The target is a PD-(D/E)XK nuclease domain-containing protein from Succinivibrio.

Target sequence: MTSEASPYSREECQKALIKVFSAALNTFGYDDNEAFKSEHYCRDIIYFTLSLSGISAQREVISAKGRADLVVELTDKRYVFEFKLADTKSSEDKLLEEAVEQTKDKRYGEILPIKDLIRFAVVVNSNEKAVTEWKIVDIGL

Starting nanobody, numbered sequentially along the chain: QVQLVETGGGLVQPGGSLRLSCTASGFTSKRYIGTWYRQAPGKQRELVAVIVGKRNATNYTDSVRGRFTISRDNTKNMVYLQMNSLKPEDTAVYYCNVFNAPSWGQGTQVTVSS

A model of the two together, with the target as the first chain:
């Protein structure tokens, strides 16, 4: 099977994207805590890091059901991200659940052209300046 | 609300230099990300350079790395793009932005031609 000729498995690619997000937030999001309290600011740092690396990324992608925070096009796959910003460890689980439910409700990323679609719910902790919780959102039939 | 004015474009020979300036009126940029984009004829607008945070961390698209330098002066609400070693491929309309600006300026034309 030729999947092992690929440098990364599907799970390895997904984890690598999350690590890039955290590295971007840590590297380019350094500021006092007041600046890092904007969810929009965190998304923008991630977006610019991806864009300057030549990765196709778009913010605020509109479809009939809603607006996705970030869409990344890599090869034949569309990665869709919904972000939440936490300022305490104790709020992260609830915020992750909110991102999951919002992603299921809005069904982000169902736009042309049709692609293999992977949806993420992501929590960024403003004090850690990193992604601290995330999960892939499986939308049932 | 926020108005963006790009200046400093012009016609220059390959290997030449230009310095672009961006004024953001109605807003301060000291806590927000400054950017330069460019759009060549028939192409989509592409991000060229970014400057972020109190420490003025910078990053660039690969095609301009080492040749272009983004900077800003928070006392004047100015963002700059120093462009050295210009190539014909750099020919485009250049646009600045700050992330709370709702619209683009008119841009400034850079033409690199022998």
């Amino acid at each position: 099977m030729t999947s092992e000729a690929s440098p990364y498995s599907r799970e390895e690619c997904q984890k690598a994207l999350i690590k890039v997000f955290s590295a971007a937030l840590n590297t380019f999001g350094y500021d006092d805590n007041e600046a890092f309290k904007s969810e929009h600011y965190c998304r923008d740092i991630i977006y610019f890091t991806l864009s300057l690396s030549g990765i196709s990324a778009q913010r605020e992608v509109i479809s009939a059901k809603g607006r996705a925070d970030l869409v990344v096009e890599l090869t034949d796959k569309r990665y869709v991200f919904e972000f939440k910003l936490a300022d305490t460890k104790s709020s992260e689980d609830k915020l992750l659940e909110e991102a999951v439910e919002q992603t299921k409700d809005k069904r982000y990323g169902e736009i042309l052209p049709i692609k293999d679609l992977i949806r993420f719910a992501v929590v960024v902790n403003s004090n850690e300046k990193a992604v601290t919780e995330w999960k892939i959102v499986d939308i049932g039939l | 609300q926020v108005q963006l004015v790009e200046t400093g474009g012009g016609l220059v020979q390959p290997g030449g230099s230009l310095r672009l300036s961006c004024t953001a009126s109605g807003f301060t940029s000291k806590r927000y990300i400054g950017t330069w984009y460019r759009q060549a004829p028939g192409k989509q607008r592409e991000l060229v350079a970014v400057i972020v945070g109190k420490r003025n961390a910078t990053n660039y698209t690969d095609s301009v790395r080492g040749r272009f330098t983004i900077s800003r002066d928070n006392t004047k609400n100015m963002v700059y793009l120093q462009m050295n070693s210009l190539k014909p491929e750099d020919t485009a309309v250049y646009y600045c932005n700050v992330f709370n600006a709702p619209s683009w300026g008119q841009g400034t034309q850079v033409t690199v031609s022998s």

All structures and binding outcomes here were predicted by a model, and none was measured.

Round 1 tried R55G+A57N+F99N on the starting nanobody, the first template. In CDR2, R55 lay against target Y30 and A57 against target F28, while F99 in CDR3 had no steady partner. Predicted binding was essentially unchanged. G55 gave up target Y30, but N57 hydrogen-bonded to the backbone of target T27 and binder N100 to target D44, so gains may have offset the loss.

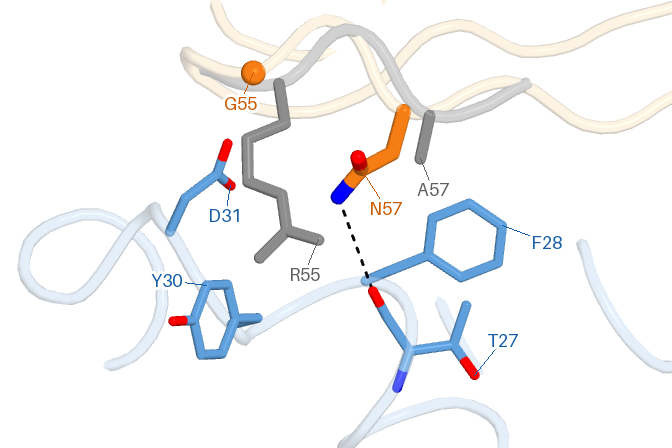
A57N and R55G near target T27, F28, Y30 and D31, with old side chains gray, new ones orange and target residues blue. Dashes in these pictures mark polar contacts in a single prediction; only those that persist from model to model count as bonds in the text.

Round 2 made I33T+V52W+R55W. I33 in CDR1 had touched target Y41 and F48, V52 in CDR2 target F28, and R55 target Y30. Predicted affinity was lower. The smaller T33 kept only target F48. Although W52 reached target Y41 and W55 met target D31, binder V50 and A57 lost contacts, suggesting that the bulky rings displaced their neighbors.

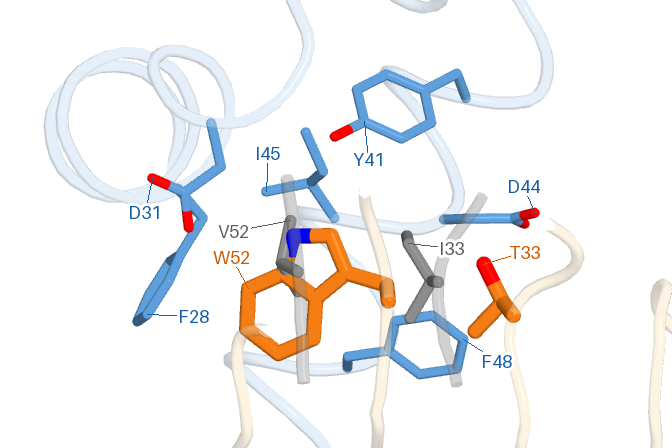
V52W and I33T beside target F28, Y41 and F48.

In round 3, R31I+V50Q+T58F replaced R31, which formed a salt bridge with target D32, V50, which rested on target F48 and L52, and T58, which grazed target F28. The modelled interface deteriorated sharply, and the nanobody could not be placed reliably. Losing a charge pair and putting an amide against a hydrophobic patch were both plausible causes.

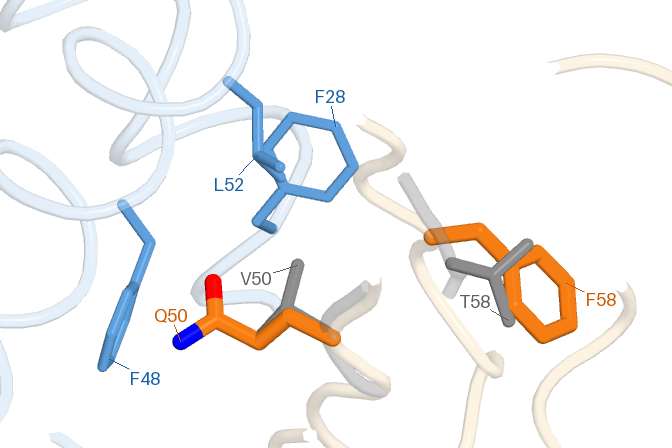
V50Q and T58F laid onto the template's pose, near target F28, F48 and L52.

Round 4 tested I33L+T35V+R55T. I33 and T35 shared target F48, and R55 leaned on target Y30. Predicted binding was greatly reduced. With no dependable binding pose, there were no contacts to explain why, though even modest changes of shape or polarity beside target F48 may matter.

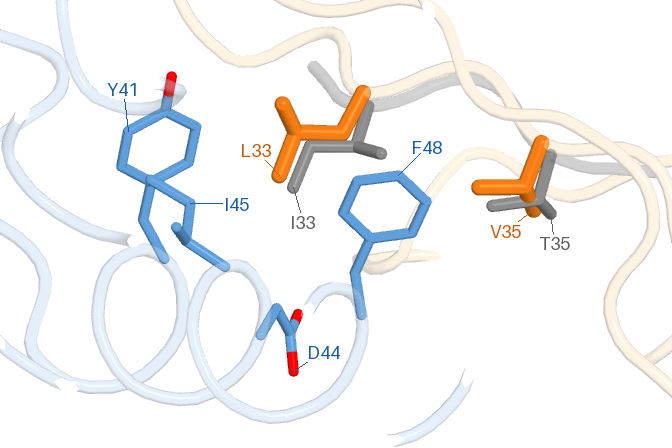
I33L and T35V with target Y41, D44, I45 and F48.

Round 5 brought V50T+V52L+R55N to CDR2, where the old residues covered target F48, L52, F28 and Y30. Predicted affinity fell. T50 lost target F48, the new leucine kept target F28, and N55 found no lasting partner. Swapping a methyl for a hydroxyl at position 50 probably suited the greasy surface poorly.

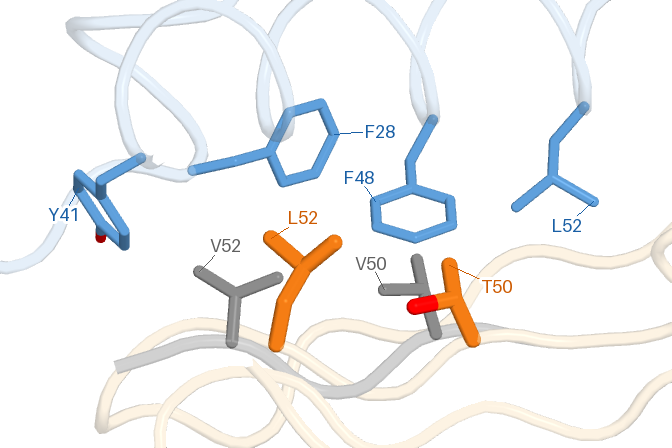
V50T and V52L facing target F28, Y41, F48 and L52.

Round 6 introduced R31Y+I33Y+G53F. R31 had paired with target D32, I33 had lain against target Y41 and F48, and G53 had brushed target D31 and Y41. Predicted binding improved greatly, and this design became the template.

Y33 kept both aromatic partners and also reached target D44, with which it formed a hydrogen bond. Elsewhere, framework Y37 gained a hydrogen bond to target R59, and F99 met target H40. Neither Y31 nor F53 made steady contact. Y33 was therefore the likeliest contributor, offering a ring to the aromatics and a hydroxyl to the acid, though the mutation was not tested alone.

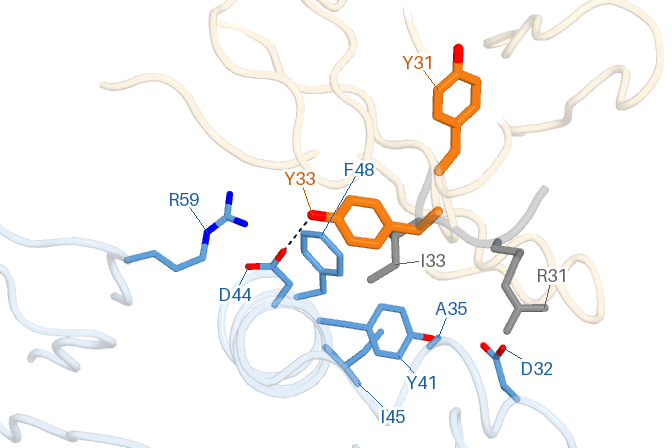
I33Y and R31Y with target D32, Y41, D44 and F48.

Round 7 applied Y32V+T35V+K54H to the new template. Binder Y32 had touched target A35 and Y41, T35 target F48, and K54 target D31 and D32. Predicted affinity was much lower. H54 hydrogen-bonded to the backbone of target D31, but both valines only skimmed the surface, which suggests that the lost CDR1 packing outweighed that bond.

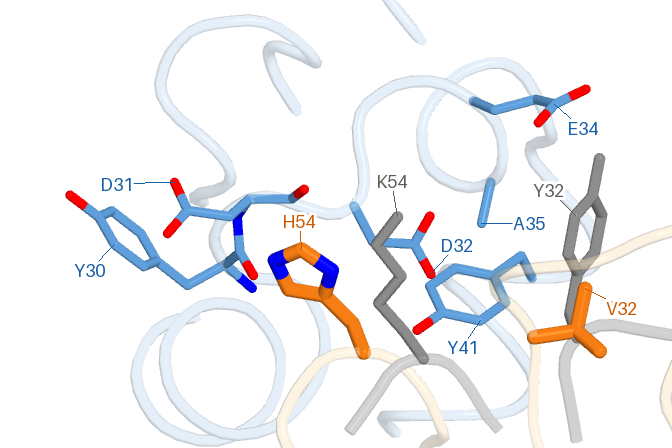
K54H and Y32V near target D31, D32, A35 and Y41.

Y32K+Y33N+V50L followed in round 8. The two tyrosines had spanned target A35, Y41, D44 and F48, and V50 also touched target F48. The modelled interface deteriorated severely, leaving no trustworthy placement. Removing two adjacent rings probably stripped away much of the packing surface, though the longer leucine may have contributed.

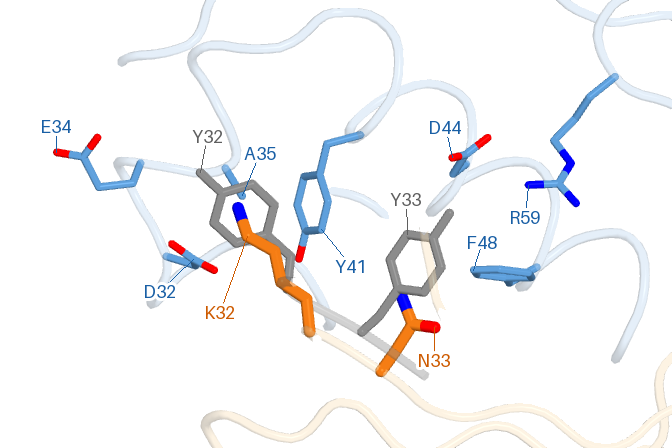
Y33N and Y32K beside target A35, Y41, D44 and F48.

Round 9 tried R55W+F99Y+N100Q. R55 had rested on target Y30 and F99 on target H40 and Y41, while N100 had no regular partner. Predicted binding was reduced. The new rings kept those contacts and Y99 added a hydrogen bond to target S38, while Q100 stayed free. Binder K54 slipped off target D31, but the contacts otherwise did little to explain the decline.

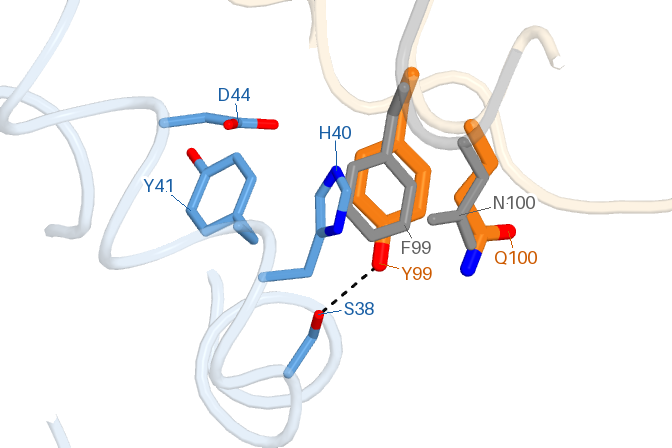
F99Y and N100Q with target S38, H40, Y41 and D44.

In round 10, K54R+R55H+A57F changed the CDR2 residues lying against target D31, D32, Y30 and F28. Predicted affinity stayed about level, and the template was retained. R54 formed a salt bridge with target D31 and a hydrogen bond to its backbone, and F57 extended to target T27, but H55 made only glancing contact. Charge pairs near solvent often add little, which may have applied here.

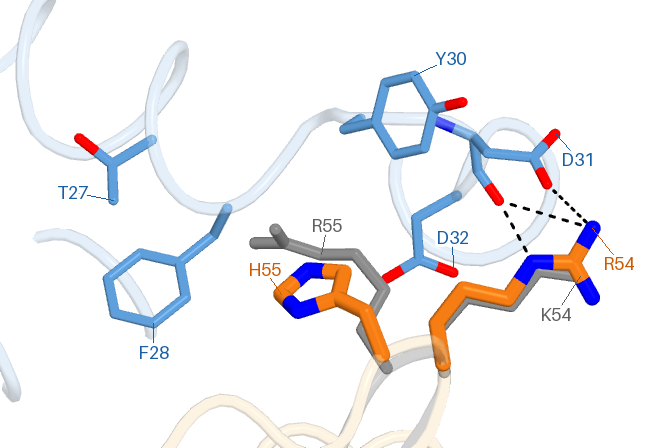
K54R and R55H near target F28, Y30, D31 and D32.

Round 11 made K30R+V52I+F53G. K30 had grazed target E34, V52 had touched target F28, and F53 had no steady partner. The modelled interface improved, making this the new template. I52 kept target F28 and reached target I45, as an extra methyl group might allow. The restored G53 lightly touched target D32 and Y41, binder K54 traded its packing against target D32 for a backbone hydrogen bond, and R30 stayed free. Fuller hydrophobic packing, a more flexible loop or both could account for the gain.

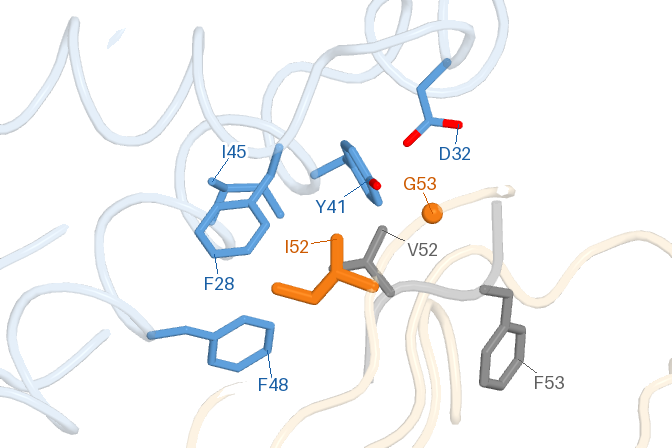
V52I and F53G among target F28, D32, Y41 and I45.

Round 12 tested Y33F+I52W+R55N. Y33 had hydrogen-bonded to target D44, I52 had bridged target F28 and I45, and R55 had met target Y30. Predicted binding was sharply reduced. F33 still packed broadly but lacked the hydroxyl for that bond, W52 lost target I45, and N55 disengaged. As in round 2, tryptophan at position 52 came with binder V50 losing target L52, so crowding and the missing hydroxyl were both suspects.

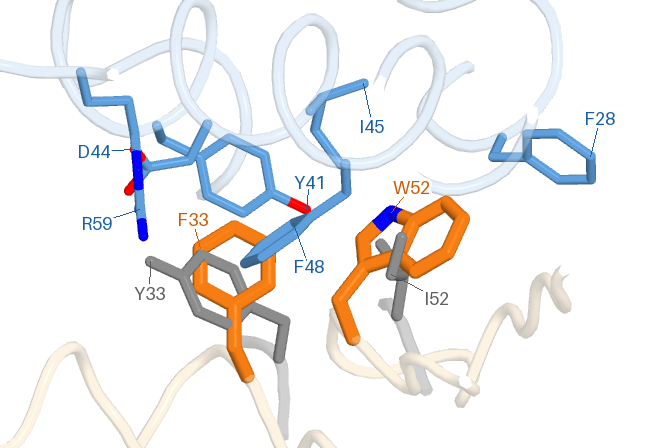
Y33F and I52W beside target F28, Y41, D44, I45 and F48.

With T35S+V50I+N59D, round 13 altered T35 on target F48, N59 on target L52, and V50 on both. Predicted affinity was lower. I50 and D59 kept their partners, but S35 lost its hold. Threonine's methyl may have been needed there, and a negative charge beside a leucine may also have been costly.

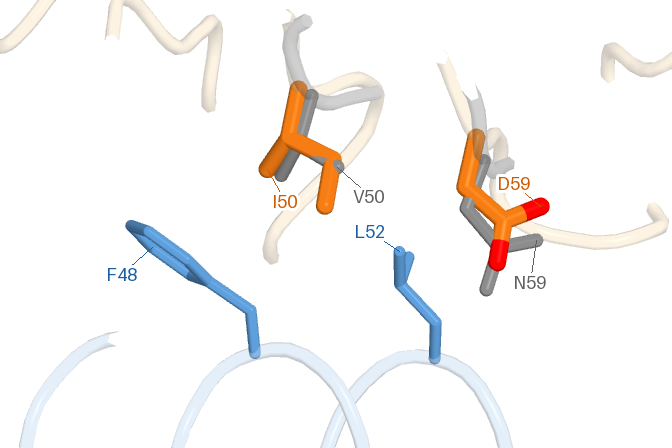
V50I and N59D facing target F48 and L52.

Round 14 introduced Y33H+G53D+N59K. Y33 had engaged target Y41, D44 and F48, G53 had skimmed target D32 and Y41, and N59 had touched target L52. The modelled interface deteriorated markedly. H33 held the aromatics but seemed too short to reach target D44. D53 made little contact, and although K59 added target F28, binder Y32, K54 and A57 all lost interactions.

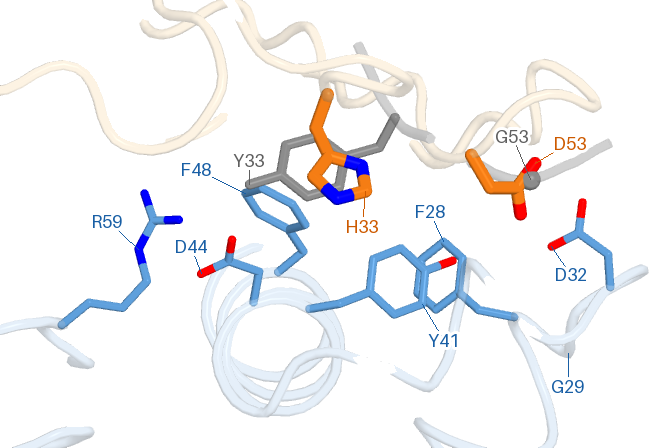
Y33H and G53D near target F28, D32, Y41, D44 and F48.

Round 15 changed the same residues, with the same starting contacts, through Y33V+G53F+N59S. Predicted affinity dropped steeply. V33 retained only target F48, F53 had no steady partner, and S59 shifted to target F28. Binder Y32, K54 and A57 again lost interactions. Since an earlier template had carried F53, losing the tyrosine seemed the larger problem.

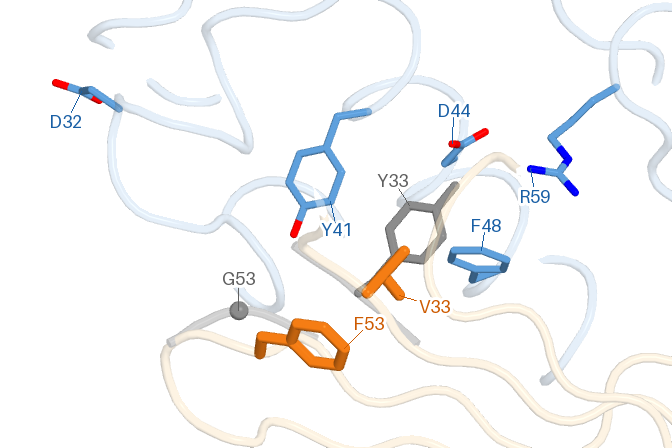
Y33V and G53F with target D32, Y41, D44 and F48.

In round 16, Y32K+G53P+A57G replaced Y32 on target A35 and Y41, G53 near target D32 and Y41, and A57 on target F28. Predicted binding was reduced. K32 kept the tyrosine's partners and P53 met target Y30, but G57 lost contact. Binder K54 moved from target D31 and D32 to the backbone of target T27, and R55 left target Y30, suggesting that the rigid proline had reshaped CDR2.

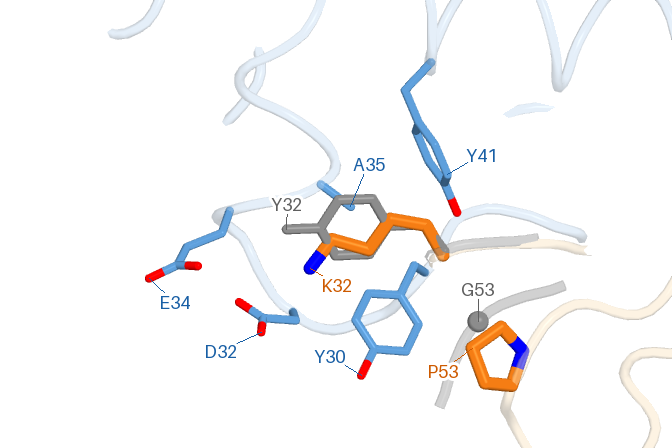
Y32K and G53P beside target Y30, D32, A35 and Y41.

Round 17 tried Y32P+I52V+F99H. Y32 had touched target A35 and Y41, I52 target F28 and I45, and F99 target Y41. Predicted binding was about the same, so the template stood. P32 and H99 preserved those contacts, V52 settled against target Y41 and I45, and binder R30 gained a salt bridge with target D32. These adjustments may have compensated for the packing lost at target F28.

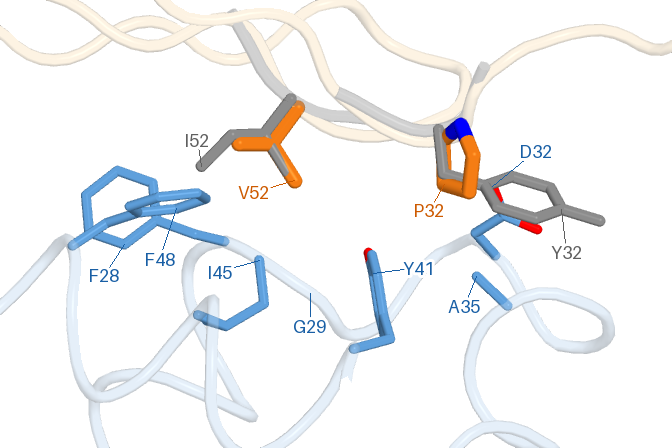
I52V and Y32P among target F28, A35, Y41 and I45.

The best design overall came from round 11. It differed from the start by K30R+R31Y+I33Y+V52I and had much higher predicted affinity, with a confidently modelled interface.

Final sequence: QVQLVETGGGLVQPGGSLRLSCTASGFTSRYYYGTWYRQAPGKQRELVAVIIGKRNATNYTDSVRGRFTISRDNTKNMVYLQMNSLKPEDTAVYYCNVFNAPSWGQGTQVTVSS

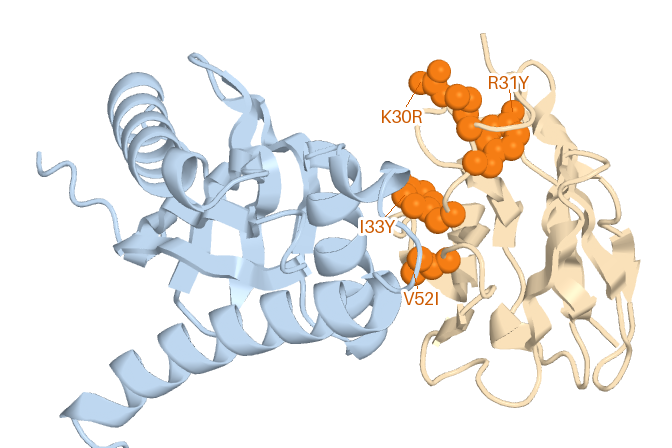
The whole final complex, with the target pale blue, the binder pale orange and the side chains that differ from the start as orange spheres.

For this target, the predictions favor a binder that covers the hydrophobic surface of target F28, Y41, I45, F48 and L52 while offering a hydrogen bond to target D44. Tyrosine at binder position 33 served both needs, and every variant that replaced it had much lower predicted affinity, though always alongside other mutations. Around it, the predictions favor T35, L47 and V50 against target F48, and a compact, beta-branched isoleucine or valine at position 52. Support came from binder Y37 bonding to target R59, N59 against target L52, tyrosine or proline at position 32 against target A35 and Y41, and a flexible G53 followed by a basic residue near target D31 and D32.

Binder positions 55, 57 and 99 tolerated some variety. The modelled results argue against tryptophan at position 52, polar side chains at 50, proline at 53 and replacing T35, with the caveat that none of these was tested alone. They also favor preserving the central packing over adding hydrogen bonds at the edge, which repeatedly appeared without any rise in predicted affinity.